User: How can a helical minibinder grip a patch of strands and loops where greasy side chains lie among charges and exposed backbone? The target is the acyl-coenzyme A thioesterase THEM4 from an Anaerolineae bacterium.

Target: MPDDPNQGCFACGSANPIGLRLCFAYGDGSAEACFIPETVHQGYPGLLHGGLVATLLDEAMAHAVVHSFGPAVTGELHVRLRGRGVLLGQPVVVRGRIVEHRGRYIRAKAELVGSDGALLACGEGKFMRVELGAEKPEAQNEGPAFSGAAAGRSG

Starting binder: SEELVGKLKRLISFYERLVRIMEQEVENLLASGRYEEAERAFEKYMELLAAQMRLIEETLRKILQ

Co-folded model of the target and the binder:
Amino acid sequence: MPDDPNQGCFACGSANPIGLRLCFAYGDGSAEACFIPETVHQGYPGLLHGGLVATLLDEAMAHAVVHSFGPAVTGELHVRLRGRGVLLGQPVVVRGRIVEHRGRYIRAKAELVGSDGALLACGEGKFMRVELGAEKPEAQNEGPAFSGAAAGRSG
Amino acid sequence: SEELVGKLKRLISFYERLVRIMEQEVENLLASGRYEEAERAFEKYMELLAAQMRLIEETLRKILQ
Repeated sequence: MPDDPNQGCFACGSANPIGLRLCFAYGDGSAEACFIPETVHQGYPGLLHGGLVATLLDEAMAHAVVHSFGPAVTGELHVRLRGRGVLLGQPVVVRGRIVEHRGRYIRAKAELVGSDGALLACGEGKFMRVELGAEKPEAQNEGPAFSGAAAGRSG
Repeated sequence: SEELVGKLKRLISFYERLVRIMEQEVENLLASGRYEEAERAFEKYMELLAAQMRLIEETLRKILQ
């Protein structure tokens, strides 16, 4: 709890009172988390908000990237929803996986699957590694490259 | 049927993913001294795993008919 560098993160922060509190397990170039959508997460009645689907996909990719390469920022995020939506009350698993990297550029993909095995959504992201040697080296710390999921240190 | 076997494989894969996620979450909480939260997480996942096993069993029964 006090040692989580991303305690306030909406997606994975343990201290965010309205957060999703995702906990990731890591594999070789990958990260997975389980999430149970509830009424506070709905968009249309009974369905997980599409923006939260995007958040799940982005966070899973970011965790895979940061776990493998250190701090990185999301440059692009593309999301495709498959089917009629994600039902509340049923567990889903989101998995992010690095598919390619070159220099500071990292491309990742993510999938959201339901407990019945259905592919509910997928995403693709482009990430850039950032160099955080001195937290506030130049510019007196303006425009830091450690914003968002890219600055996240996970588990 | 191929469709049911494919579904069974996905159901089993989902079960395995839940186990890995549970192990990581519980391990992290225990390492942080958060024992009550670890117990609640374990109980939550055991319920999810039981529900998933029922789906696996139902699908297997359909294949074996």

Advisor: It has to cover the nonpolar surface while leaving polar groups with partners. All structures and binding effects here are computed, not measured. Each variant is compared with the reference, the best design so far. Swaps are always in the binder, and target residues are labelled as such.

User: Where does the Q24R variant land relative to the starting design?

Advisor: On par, by prediction. Q24, on helix 1, rests against target A25. The longer arginine also reaches target Y26, to no evident benefit, so the start remains the reference.

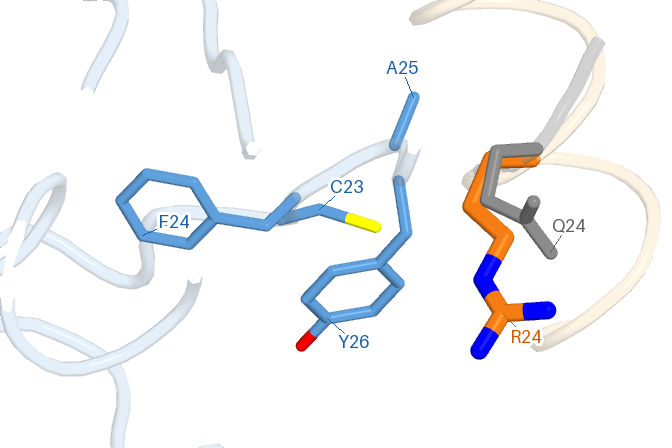
Q24R beside target A25 and Y26, with the old side chain gray, the new one orange and target residues blue. Each close-up shows one of several predicted models, with close polar atoms joined by dashes; a bond that most other predictions lack is treated as absent in the text.

User: Is binding better after L11Q/E25L, or not?

Advisor: Better, yes, as modelled, and this becomes the reference. On helix 1, Q11 touches target D116 as leucine did, while L25 keeps target C23 and adds target A25, plausibly suiting those small side chains. Binder R10, Q24 and K44 gain hydrogen bonds to the target backbone, though R20 loses its salt bridge to target E32. Neither swap can claim the credit alone.

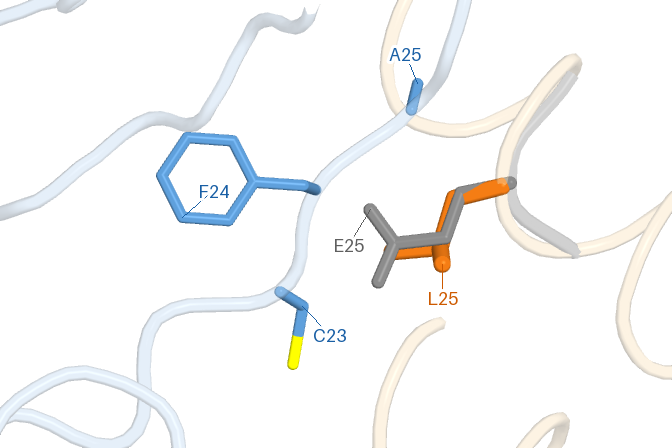
E25L near target C23 and A25, with the old binder laid onto the new pose.

User: Would L18H/I21Y/A51Q hurt how this binder sticks to the target?

Advisor: Yes, it's predicted to hurt badly. In the reference, L18 meets target C34, I21 meets target E32 and V93, and A51 on helix 2 grazes target I36 and P91. The variant has no reliable placement. Added bulk and polarity may disrupt this largely nonpolar contact.

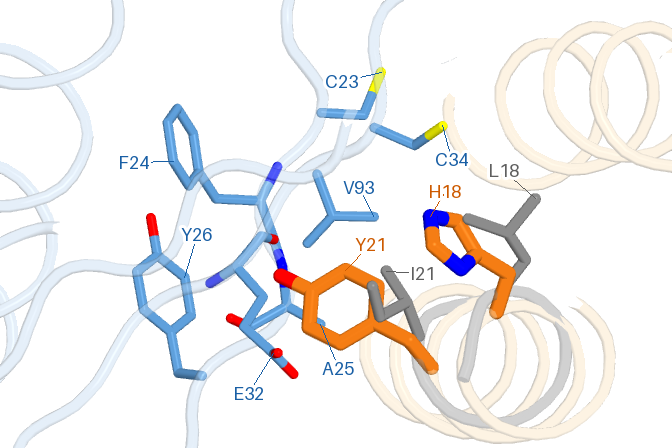
I21Y and L18H laid onto the earlier pose, near target E32, C34 and V93.

User: Would Q11E/F14Y be considered an affinity-maturing change?

Advisor: No, it sharply erodes predicted affinity. Q11 adjoins target D116, and F14 spreads over target P91, V92, V93, G114 and S115. With no trustworthy pose for the variant, the reasons are guesses: glutamate could repel the aspartate, and tyrosine's hydroxyl could lack room.

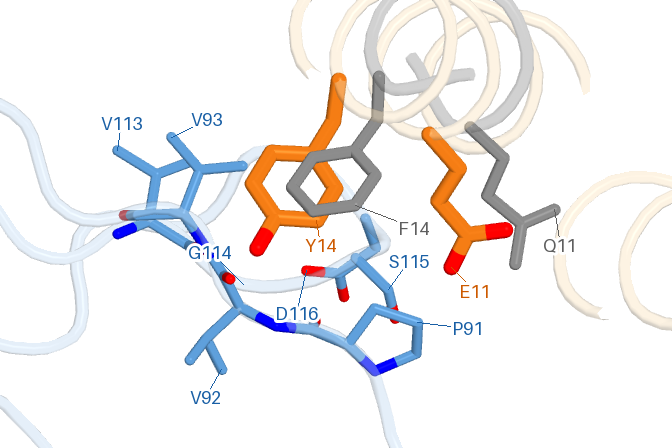
F14Y and Q11E laid onto the earlier pose, near target P91, V93 and D116.

User: Where does F14H/R17I land relative to the reference?

Advisor: Far below it in the predictions, with no settled binding position. Histidine makes the ring at 14 smaller and more polar, and isoleucine cannot replace R17's salt bridge from helix 1 to target E32. Either could be responsible.

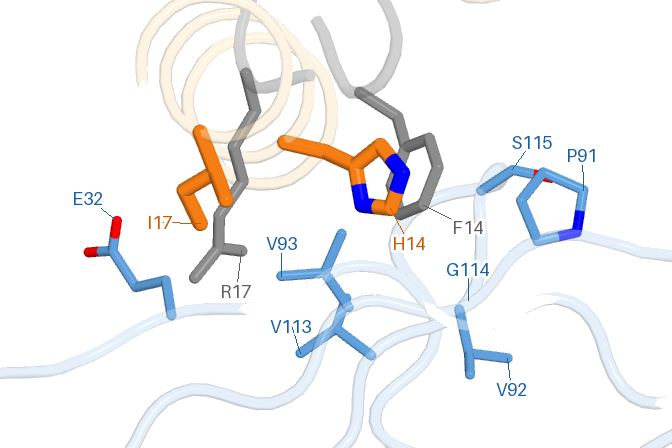
F14H and R17I with target E32, P91 and V93.

User: Is binding better after Q11L/L25E/E39R, or not?

Advisor: Not better; computed binding is about unchanged, and the reference stays. L11 still touches target D116, E25 keeps target C23 but loses target A25, and position 39 on helix 2 has no lasting contact either way. This undoes both earlier accepted swaps at little cost, so neither looks essential, although E39R complicates the comparison.

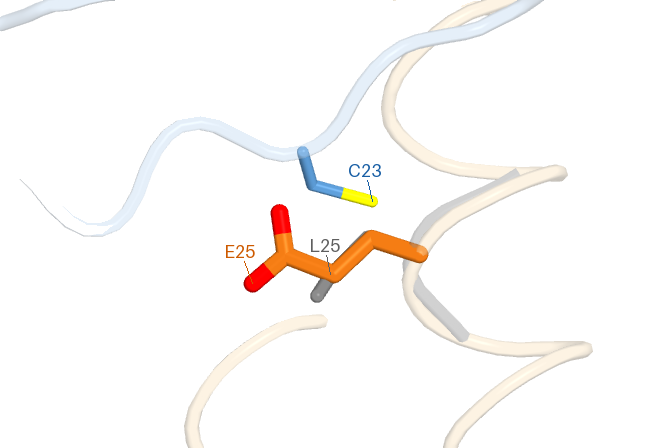
L25E beside target C23, with the old binder laid onto the new pose.

User: Would F14N/Q52H/L55Y hurt how the binder sticks?

Advisor: Yes, a large loss is predicted, and the variant's placement is uncertain. Asparagine removes F14's broad ring. On helix 2, Q52 hydrogen-bonds to the backbone of target S115 and L55 leans on target Q90, and rigid rings may reproduce neither contact.

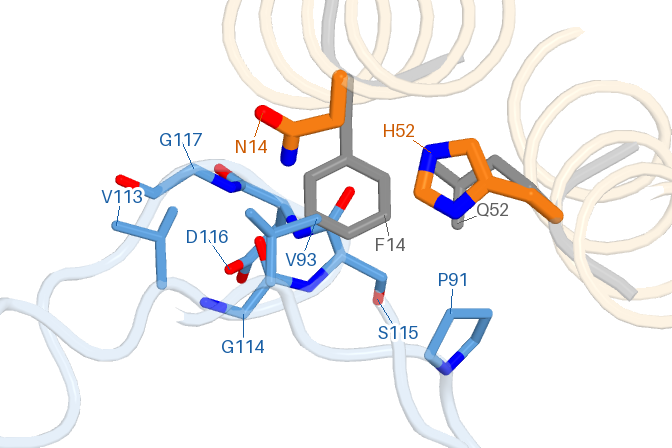
F14N and Q52H laid onto the earlier pose, near target P91, V93 and S115.

User: Would L55N alone count as affinity-maturing?

Advisor: No, it erodes modelled affinity. Leucine's contact with target Q90 goes, and asparagine only brushes target S115. The binder shifts, and R10, K44 and Y45 lose hydrogen bonds to the backbone of target D116, R21 and C23, respectively. Leucine's nonpolar bulk may help seat the whole binder.

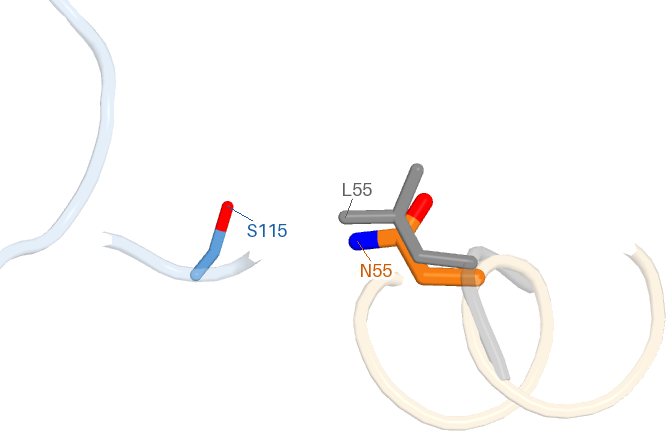
L55N near target S115, with the old binder laid onto the new pose.

User: Where does F14L/K44I/Q52N land?

Advisor: Far below the reference, as computed, and no convincing complex emerges. Leucine stays greasy but lacks F14's flat face. Isoleucine cannot make K44's hydrogen bond from helix 2 to the backbone of target R21, and asparagine may fall short of target S115. Their effects cannot be separated.

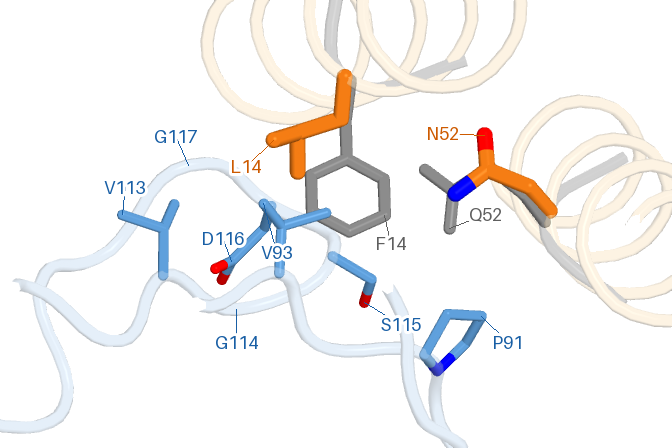
F14L and Q52N laid onto the earlier pose, near target P91, V93 and S115.

User: Is binding better after R17K, or not?

Advisor: It's predicted to be much worse. R17 pairs with target E32 and lies against target V93, despite the like charge of target R95 nearby. Lysine keeps the charge yet yields no dependable pose, suggesting that arginine's reach and flat, hydrogen-bonding tip matter.

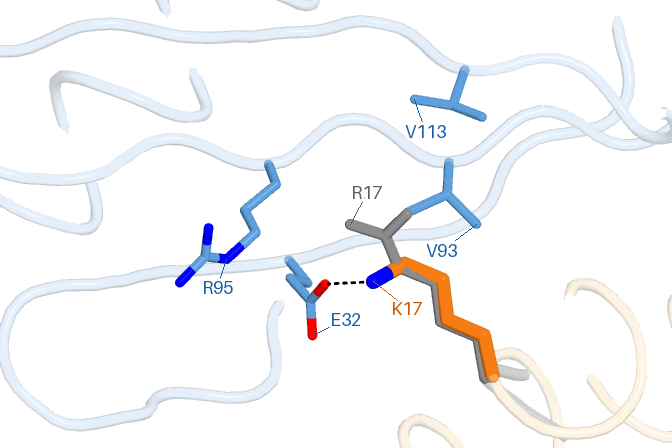
R17K among target E32, V93 and R95.

User: Would R10K/Y45N/Q52G hurt the binder's hold?

Advisor: Yes, it's expected to hurt severely, and no clear pose remains. All the original side chains hydrogen-bond to backbone: R10 at target D116, Y45 at target C23 and C34, and Q52 at target S115. Shorter replacements probably cannot span those gaps, and glycine may also loosen helix 2.

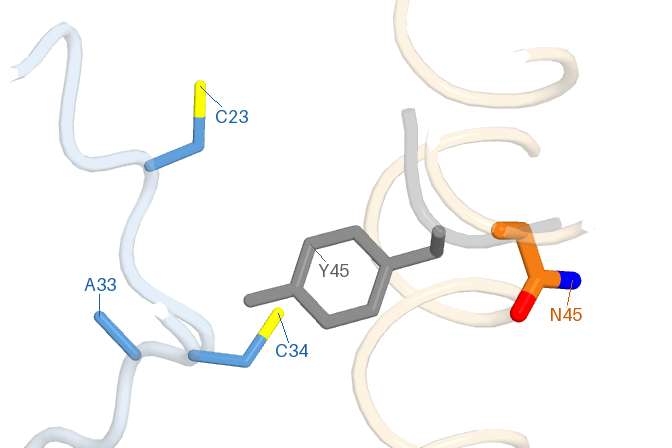
Y45N with target C23, A33 and C34.

User: Would L48H be considered affinity-maturing?

Advisor: Yes, it matures predicted affinity, and H48 joins the reference. On helix 2, histidine lies against target C34 and I36 just as leucine does. A flat, partly polar ring may suit that spot, but the unchanged contacts don't explain the gain.

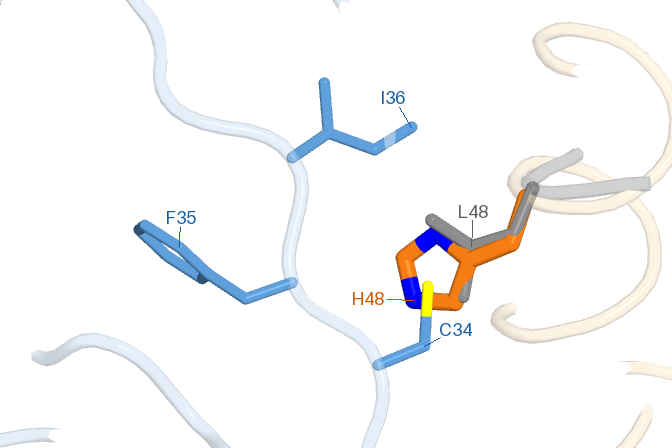
L48H beside target C34, F35 and I36.

User: Where does I21Y/L25M/A51I land relative to this reference?

Advisor: Far below it, by prediction. Position 21 leaves target E32 and V93, and the tyrosine hydrogen-bonds to the backbone of target C23 and C34, which binder Y45 gives up. The pose shifts, with position 25 losing target C23 and A25, and position 51 losing target P91. The new tyrosine seems to compete for partners that are already satisfied.

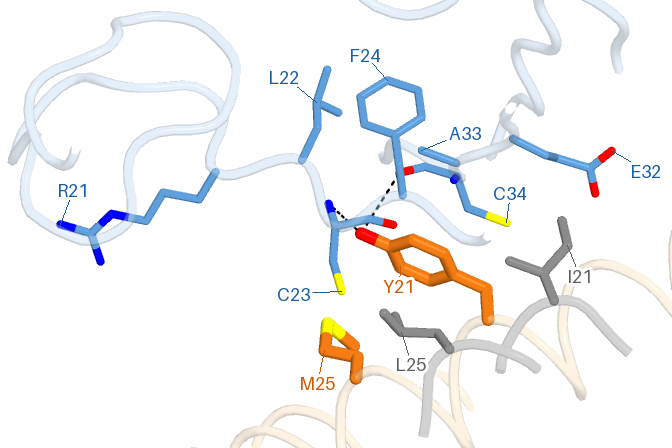
I21Y and L25M with target C23, E32 and C34.

User: Is binding better after L25F/R34N, or not?

Advisor: No, it's far worse as modelled. F25 keeps target C23 but loses target A25. In the binder's loop, N34 removes a like-charge approach to target R153, which would ordinarily be welcome. The ring may fit poorly, but the contacts hardly explain so large a drop.

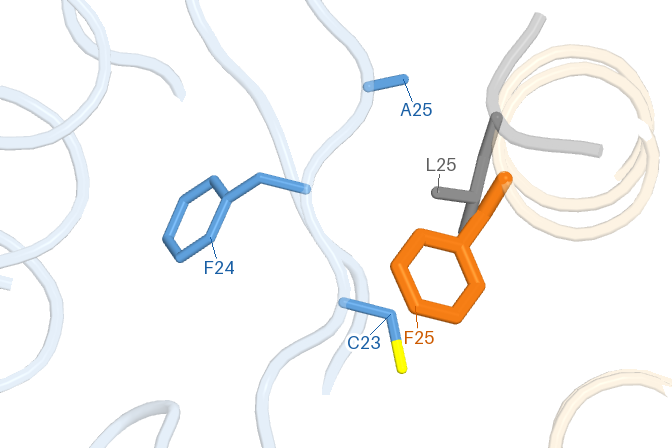
L25F beside target C23, F24 and A25.

User: Would Q11M/K44F hurt how the binder sticks?

Advisor: Yes, it's predicted to hurt greatly. M11 still touches target D116. K44 lies against target C23 in this reference, whereas F44 meets target C34, and H48 gains contact with target F35 and a hydrogen bond to the backbone of target I36. These contacts leave the loss unexplained, and show that extra ones needn't help.

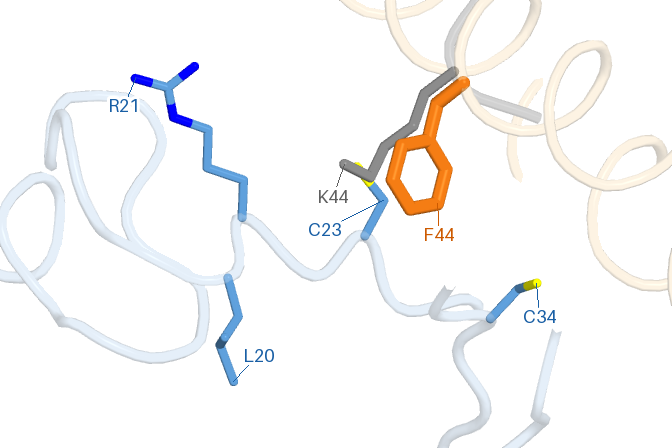
K44F near target R21, C23 and C34.

User: Would I21V/Q24N/K44P mature affinity?

Advisor: No, computed affinity falls steeply, and the binder has no credible placement. Shorter side chains may pull position 21 off target E32 and V93, and cost Q24's hydrogen bond to the backbone of target Y26. Proline replaces the lysine touching target C23 and probably distorts helix 2.

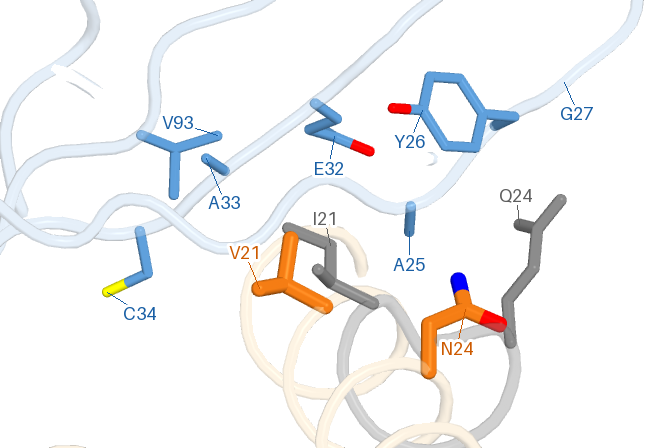
I21V and Q24N with target Y26, E32 and V93.

User: Where does G6A land?

Advisor: On par in the predictions, so the reference stands. Alanine generally favors a helix more than glycine does, but neither makes steady contact with the target from this part of helix 1.

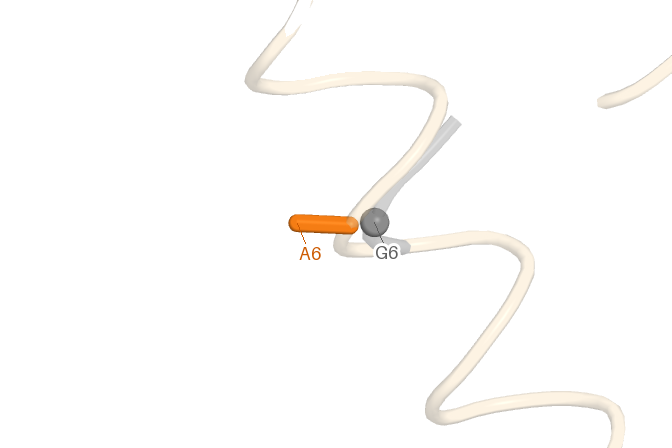
G6A, with no target residue close enough to draw.

User: Is binding better after L25S/A31G/K44Q, or not?

Advisor: Better, yes, by prediction, and all three enter the reference. S25 keeps target A25 and releases target C23, while Q44 trades target C23 for a hydrogen bond to the backbone of target R21. Binder A41 now touches target C23, perhaps because its neighbors leave room. Position 31 on helix 1 has no steady contact before or after. No swap is isolated as the cause.

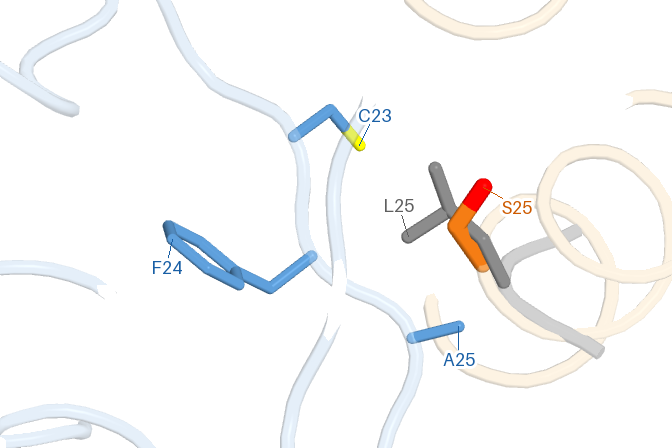
L25S beside target C23, F24 and A25.

User: Would Q11L/Q24R/Q44T hurt the binder's hold?

Advisor: Yes, it's predicted to hurt. L11 touches target S115 as well as D116, and R24 forms a salt bridge to target E32 where glutamine only skims target A25 and Y26. But T44 loses the bond to target R21 and rests on target C23, while R17 slips off target V93. Threonine may be too short, or R24 may disturb R17 by sharing its partner.

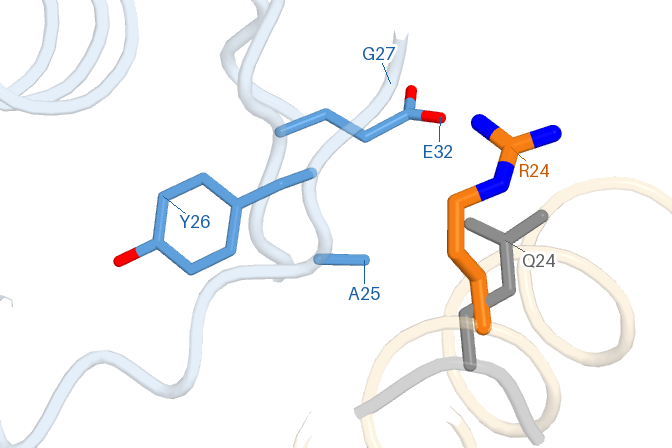
Q24R with target A25, Y26 and E32.

User: Which design is best overall?

Advisor: The one carrying L11Q/E25S/A31G/K44Q/L48H relative to the start. Its predicted binding is far better than the starting binder's, and its interface is modelled with confidence.

Final binder: SEELVGKLKRQISFYERLVRIMEQSVENLLGSGRYEEAERAFEQYMEHLAAQMRLIEETLRKILQ

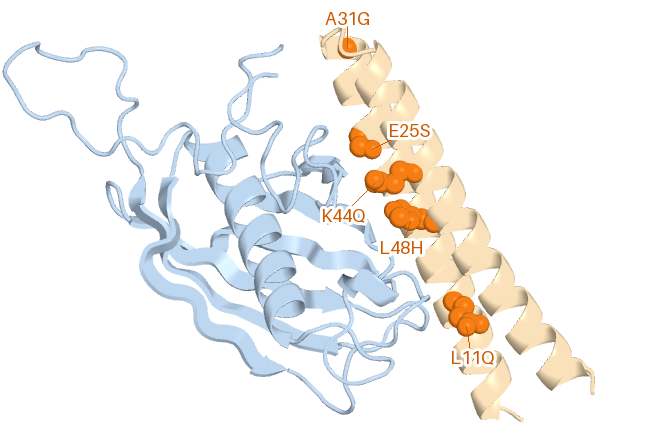
The final complex, with the target pale blue, the binder pale orange and side chains that differ from the start as orange spheres.

User: What does this target want from a binder?

Advisor: On helix 1, the predictions favor a nonpolar center: F14 across target P91, V92 and V93, L18 on target C34, and I21 on target E32 and V93. Every variant replacing F14 or I21 fares far worse, though always with other swaps present. Beside them, position 17 is best left as arginine facing target E32, since even lysine fails there.

On helix 2, they favor polar side chains long enough to reach backbone: Q44 to target R21, Y45 to target C23 and C34, and Q52 to target S115. R10 does likewise from helix 1 at target D116. Single swaps support histidine over leucine at 48, against target C34 and I36, and leucine over asparagine at 55, against target Q90. Positions 11 and 25 accept both polar and nonpolar residues.

Mostly on the evidence of combined swaps, the predictions disfavor aromatic rings at 21, 25 and 44, proline or glycine within helix 2, and shortening the side chains that reach the target's backbone.